Design review of a minibinder against a RelE/StbE family toxin

The target was a bacterial mRNA interferase toxin of the RelE/StbE family, from a type II toxin-antitoxin system.

Target sequence, possibly one domain of the protein: MKIDFDRTFNKAYKKRIFQNAKLVANTRNKIALFKENRYHPLLNDHALEGKLSHLRAFSVTGDFRIVYYPVSEDHVLFLDIGTHNQVY

Starting binder, 92 residues: SFKEKLEKQLERAIKIREEKNIDVDVAVAKEDGELLYSQKSDGYSEDFNVNEEPDFAIIMVENLDTGDSYFEDVEGKDLIPFLKELIKELKQ

Co-folded model of the target and the binder:
Amino acid sequence: MKIDFDRTFNKAYKKRIFQNAKLVANTRNKIALFKENRYHPLLNDHALEGKLSHLRAFSVTGDFRIVYYPVSEDHVLFLDIGTHNQVY
Amino acid sequence: SFKEKLEKQLERAIKIREEKNIDVDVAVAKEDGELLYSQKSDGYSEDFNVNEEPDFAIIMVENLDTGDSYFEDVEGKDLIPFLKELIKELKQ
Repeated sequence: MKIDFDRTFNKAYKKRIFQNAKLVANTRNKIALFKENRYHPLLNDHALEGKLSHLRAFSVTGDFRIVYYPVSEDHVLFLDIGTHNQVY
Repeated sequence: SFKEKLEKQLERAIKIREEKNIDVDVAVAKEDGELLYSQKSDGYSEDFNVNEEPDFAIIMVENLDTGDSYFEDVEGKDLIPFLKELIKELKQ
């Protein structure tokens, strides 16, 4: 699976994740799990609703999630990372 | 030692911030999230156990002029070679 990181994802990651080593490790582990099996139950991968229905999200830890666009079956674009209120 | 090699590259990263207005920040950790070392290119650092070999590192690169940023996830064993090449490229 090819994962691209949008500029907006990188900004959110630096602002919200990079300063906390536990969040860094959790994010790294969940991205690895997502690459191995995006439908793993722990990820709770799901389509977003309404205007964002072309996007999907999966859980990182606690209230943190990654929002992504499925470009194709084997190619995704990460758009945002943060808590529910930060990404929606 | 790993610590000495890392510190050498981080000194180069501080110069990159001064000369090119680019931040190269590094965090080295164990897979369970134990932080072994964190360095910011503005000279701030936190270290707890730099002599222990890390499992991985995250490198954040930001161009302070444009605001563009990206990160790289590298295995601990690859960190020093990766930083050497990254910093070499950024100096050009």

The site spanned two helical stretches of the target, the loop between them and a neighboring strand. It offered the aromatic side chains F5, F9, Y13 and F18, the smaller A21, V24 and A25, and basic residues including R7, K11, K14 and R28. The binder faced it mainly with strands 1, 4 and 5. All structures and binding outcomes here were computed, and none was measured in an experiment. Each mutant was made from, and compared with, the best design so far, called the incumbent.

The first mutant combined D25W, G33W, K40L and E75Q. Binder D25 had rested against target F18 and E75 had formed a salt bridge with target R28, while G33 had grazed target A21, K22 and A25, and K40 target Q19. The result was a large predicted loss. W25 reached target K14 and F18, and W33 target K22 and A25, but the E75 salt bridge disappeared and binder I58 and M60 left target Y13. Added bulk at the edges may have unseated the center.

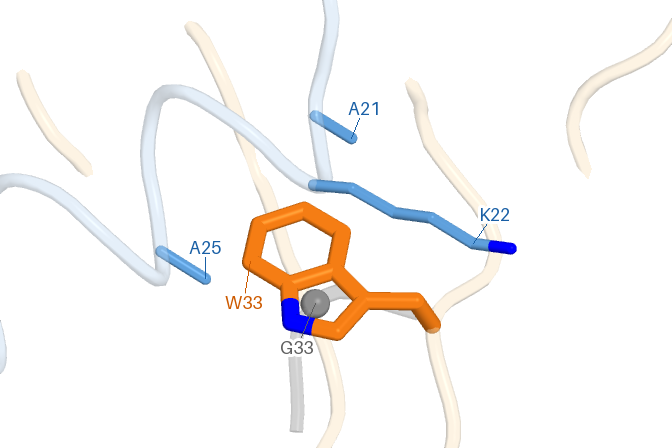
G33W beside target A21, K22 and A25, with the old side chain in gray, the new one in orange and target residues in blue. Dashes in these pictures mark polar contacts in a single prediction; the text goes by what most predictions agree on, which may be fewer bonds.

Next came D25Q, A27I, F56Q and F71T. Binder D25 and A27 had touched target F18, F56 had covered target V24, A25 and R28, and F71 had nestled among target F5, F9 and Y13. This set was predicted to be severely damaging. The binder could not be placed reliably, plausibly because two large nonpolar rings had given way to polar groups at once.

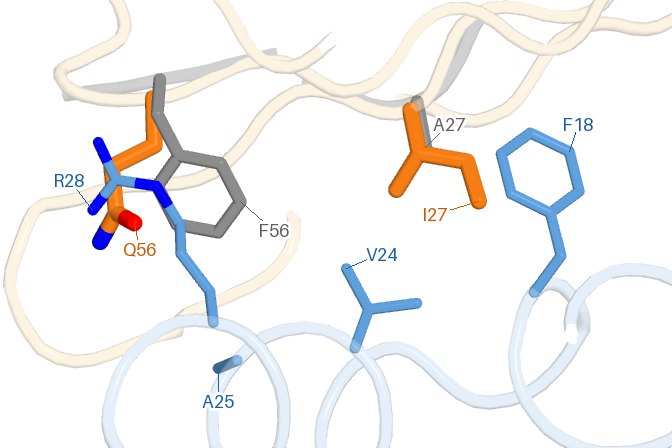
F56Q and A27I laid onto the earlier design's pose, with target F18, V24, A25 and R28.

The single mutation M60I changed a strand 4 residue that had lain against target Y13, K14 and F18. It was predicted to be advantageous, and the mutant became the incumbent. Isoleucine kept the same partners. Binder E31 gained a salt bridge to target R28, E62 gained one to target K11, and K40 met target F18, while the links from binder D68 and S69 to target R7 and N10 were lost. A stiffer, beta-branched side chain suits a strand and may have seated this patch better.

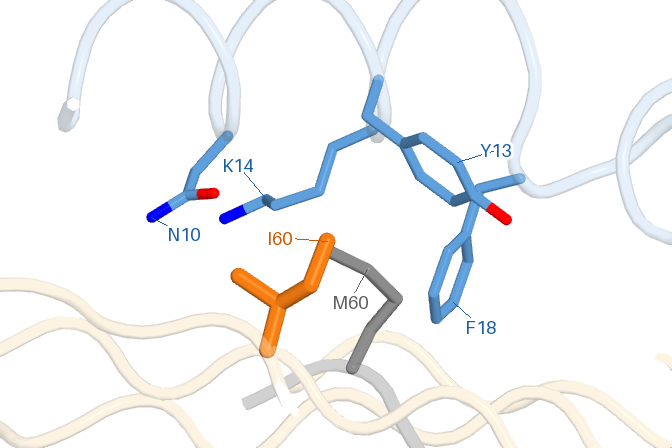
M60I with target N10, Y13, K14 and F18.

With I60 in place, D25N, E31K, E62Y and E75D altered four acidic residues. Salt bridges had joined binder D25 to target K14, E31 to target R28, and E62 to target K11 and K14, while E75 had only brushed target R28. A predicted loss followed. N25 and Y62 still touched the target, the tyrosine hydrogen bonding to the backbone of target N10 and K11, and D75 paired with target R28. That probably did not repay the removal of three acids facing a basic surface.

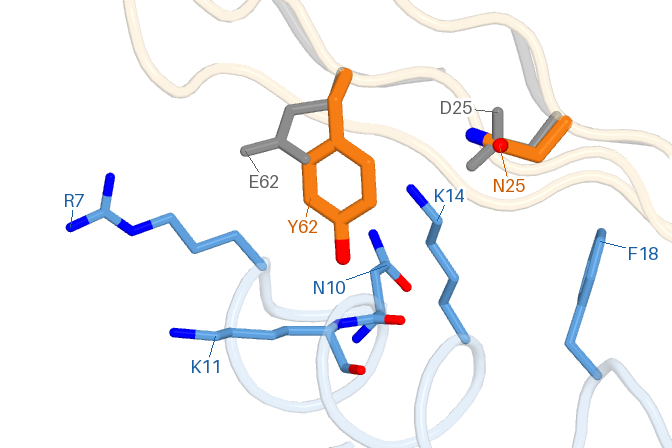
E62Y and D25N with target R7, N10, K11, K14 and F18.

Another mutant carried A27V, Q39Y, K40V and K88E. Binder A27 and K40 had touched target F18, with K40 also hydrogen bonding to the backbone of target K14; Q39 had skimmed that ring, and K88 had no lasting contact. The mutations were predicted to be tolerated, without benefit, and were not kept. Both valines met target F18, and V27 also reached target V24, which suggested room for a slightly larger nonpolar residue at position 27.

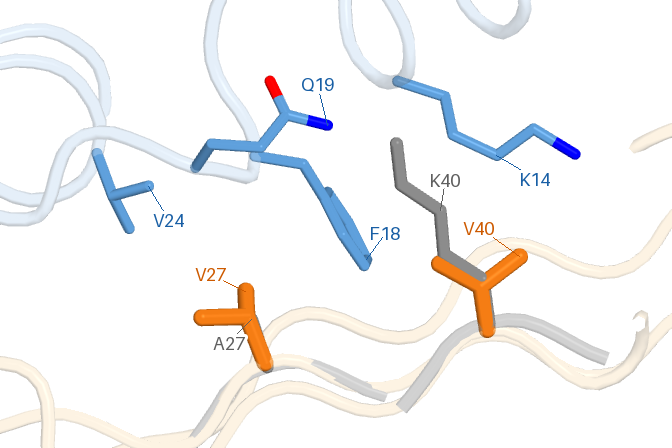
K40V and A27V with target K14, F18, Q19 and V24.

K40E alone reversed the charge of the strand 2 lysine that had contacted target F18 and the backbone of target K14. Predicted binding was essentially unchanged, and the incumbent stayed. E40 hydrogen bonded to target Q19, and binder S38 engaged target F18 and Q19. One set of edge contacts apparently substituted for another.

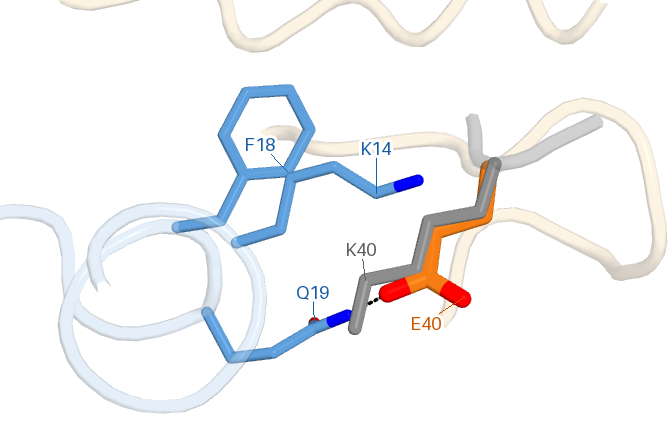
K40E with target K14, F18 and Q19.

I60Y put an aromatic ring where isoleucine had met target Y13, K14 and F18. It was predicted to be damaging. Y60 kept target K14 and F18 but not Y13, which binder I58 also lost, and binder E62 no longer paired with target K14. Methionine and isoleucine had both reached target Y13, so the tyrosine was probably too bulky to settle in the same way.

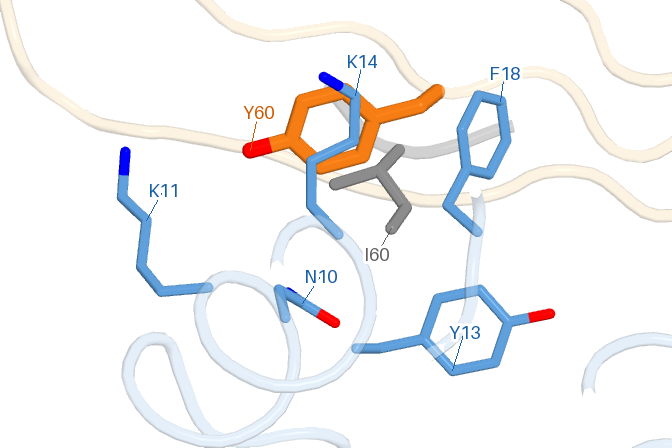
I60Y with target N10, K11, Y13, K14 and F18.

F56W, I58L, E62Y and E75L were made together. Binder F56 had contacted target V24 and R28, I58 target Y13, and E62 target K11 and K14, with E75 at the fringe of target R28. The predicted loss was large. No dependable bound arrangement emerged, so contacts could not explain it. Strand 4 may need particular shapes as well as hydrophobicity, although E62Y, shared with an earlier losing mutant, could also have contributed.

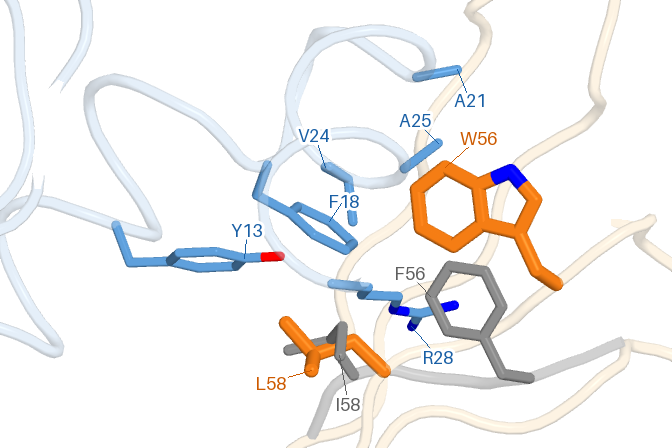
F56W and I58L with target Y13, F18, A21, V24, A25 and R28.

The following mutant combined L35W, I58D, I60W and D73S. Binder L35 had touched target A21, both isoleucines had adjoined target Y13, and D73 had formed a salt bridge with target R28. It was predicted to be highly damaging, and its position on the target was uncertain. A charge in a nonpolar patch, an oversized ring at position 60 and a missing salt bridge were all plausible causes.

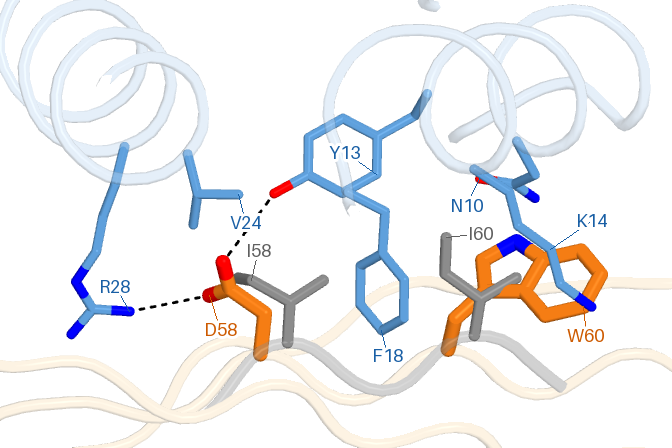
I60W and I58D with target N10, Y13, K14, F18, V24 and R28.

D25L replaced only the strand 1 aspartate that had paired with target K14 and leaned on target F18. This brought a large predicted loss. Leucine touched both residues but could not form the salt bridge, and binder E62 lost its own bridge to target K11. Binder I58 gained contact with target V24, to no avail. The negative charge seemed to be what mattered, consistent with the mutants containing D25W and D25N.

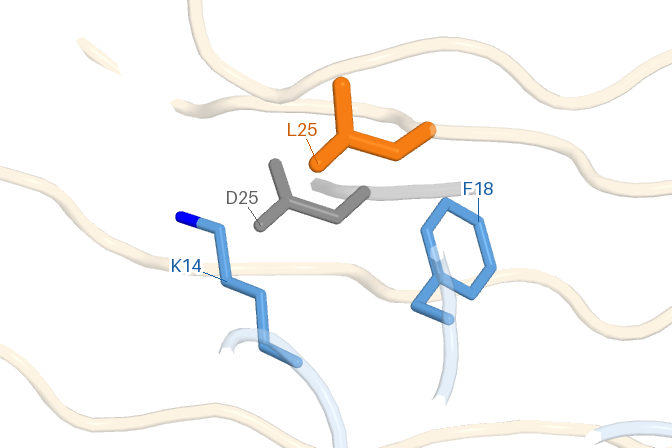
D25L with target K14 and F18.

A27E, G33I, F56R and G67E came next. Binder A27 had sat against target F18 and F56 against target V24 and R28, while the glycines had made only glancing contacts. The combination was predicted to be very damaging. The binder shifted, with E27 pairing with target K14 and R56 hydrogen bonding to the backbone of target F18 and Q19, while binder D25, E31 and L35 lost contacts. Charges at formerly nonpolar positions probably favored a different, poorer fit.

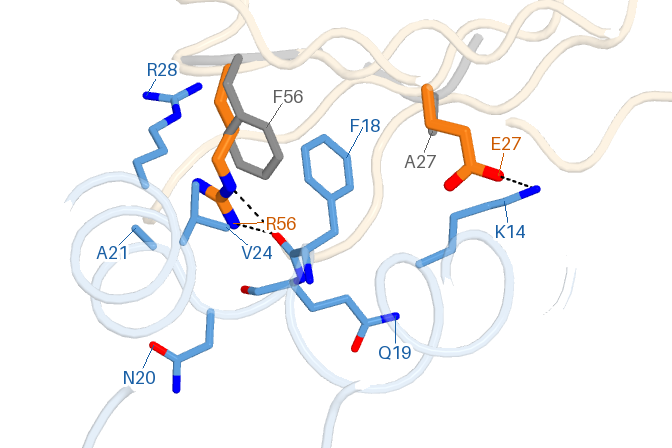
F56R and A27E, with the old binder laid onto the new pose, beside target K14, F18, Q19, N20, A21, V24 and R28.

A further mutant carried V26M, Q39H, I58T and F71N. Binder V26 and Q39 had lightly touched target F18, I58 had met target Y13, and F71 had spanned target F5, F9 and Y13. The outcome was a steep predicted loss. T58 still reached target Y13 and added target F18, but N71 retained only target F5. Loss of the aromatic contacts was a likely cause, though F71N was not tested alone.

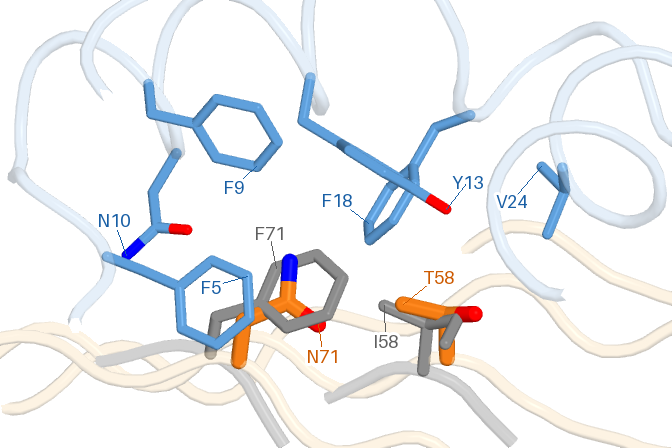
F71N and I58T with target F5, F9, N10, Y13, F18 and V24.

F71Y added a hydroxyl to that same strand 5 ring, which had faced target F5, F9 and Y13. It was predicted to be tolerated, and the incumbent kept its phenylalanine. Tyrosine preserved all those contacts, supporting the idea that the ring was the useful feature.

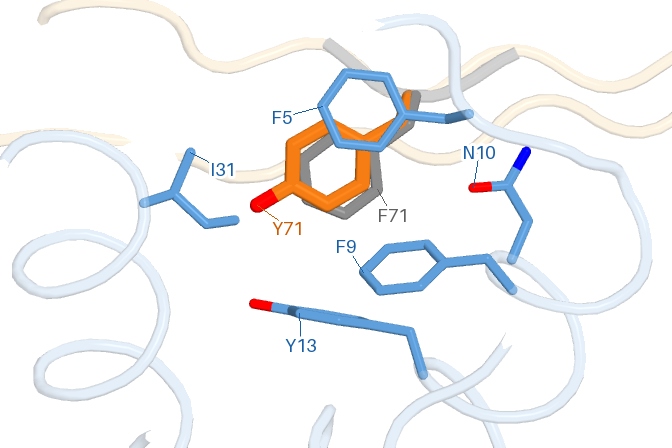
F71Y with target F5, F9, N10, Y13 and I31.

Among the positions changed by Q9L, K40S, I59V and Y70M, only K40 had engaged the target appreciably, at K14 and F18; binder Y70 had just grazed target N10. The prediction was neutral, and the mutant was set aside. S40 made no lasting contact, and binder S69 picked up target R7. The lysine's contacts again appeared dispensable.

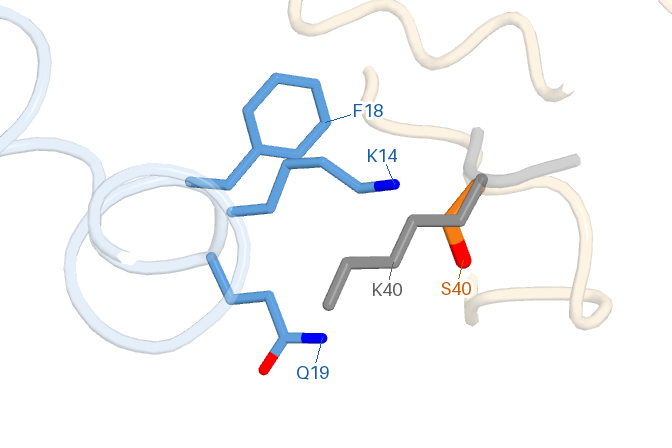
K40S with target K14, F18 and Q19.

V26W, K40Y, F56E and D73E were then combined. Binder V26 had been near target F18 and K40 against it, F56 had covered target V24 and R28, and D73 had paired with that arginine. A heavy predicted loss resulted, with no trustworthy placement of the binder. Every mutant replacing F56 had fared badly, making F56E a suspect, but other mutations had always accompanied the change.

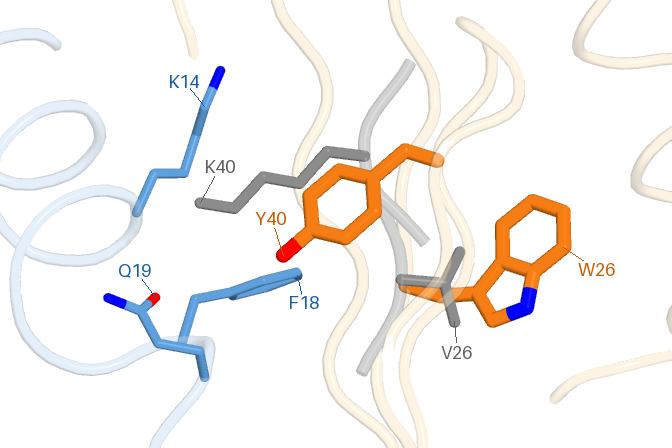
K40Y and V26W laid onto the earlier design's pose, with target K14, F18 and Q19.

E7K, K8E, S38K and I59V changed two residues in binder helix 1 and one each in strands 2 and 4, none of which had held a persistent target contact. This mutant gave a predicted gain and became the incumbent. K38 lay against target F18 and Q19 as binder K40 withdrew from the ring, and binder L36 replaced L35 at target A21. As the only new side chain touching the target, K38 was the likeliest contributor, perhaps through its long aliphatic stem, but no mutant isolated it.

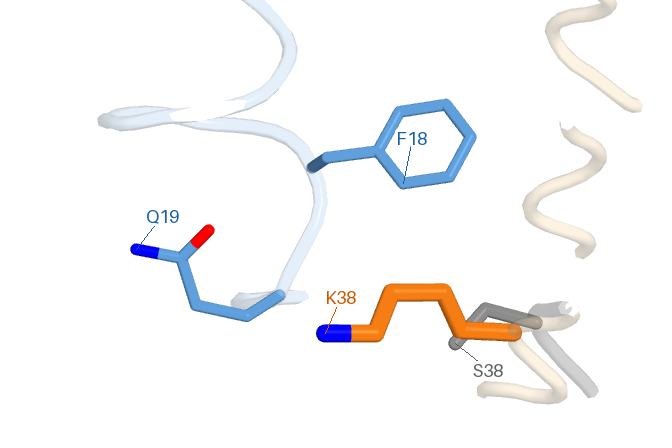
S38K with target F18 and Q19.

That mutant was the best design overall. It carried E7K, K8E, S38K, I59V and M60I, and showed a large predicted gain over the start, with a confidently modelled interface.

Final binder: SFKEKLKEQLERAIKIREEKNIDVDVAVAKEDGELLYKQKSDGYSEDFNVNEEPDFAIVIVENLDTGDSYFEDVEGKDLIPFLKELIKELKQ

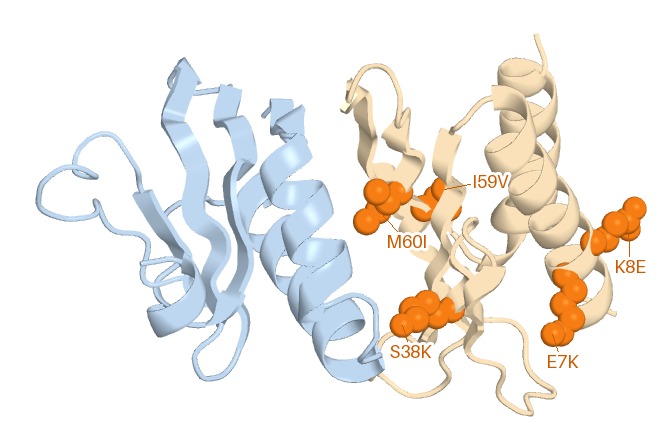
The whole final complex, with the target in pale blue, the binder in pale orange and side chains that differ from the start as orange spheres.

The predictions favored a closely fitting nonpolar sheet face bordered by acids. At its center, binder position 60 did best as isoleucine against target Y13, K14 and F18, and position 71 suited phenylalanine or tyrosine against target F5, F9 and Y13. Binder I58 at target Y13 and F56 at target V24, A25 and R28 looked worth keeping, although they were only changed in combinations. Target F18 was well served by a small nonpolar residue at binder position 27 and possibly by lysine at 38. Around the center, the clearest preference was for binder D25 opposite target K14, accompanied by E62 opposite target K11 and K14, and by E31 and D73 opposite target R28. Binder position 40 accepted varied side chains. The predictions argued against removing those acids, placing a large ring at position 60, or putting polar or charged groups in the nonpolar center, even when such changes created new contacts.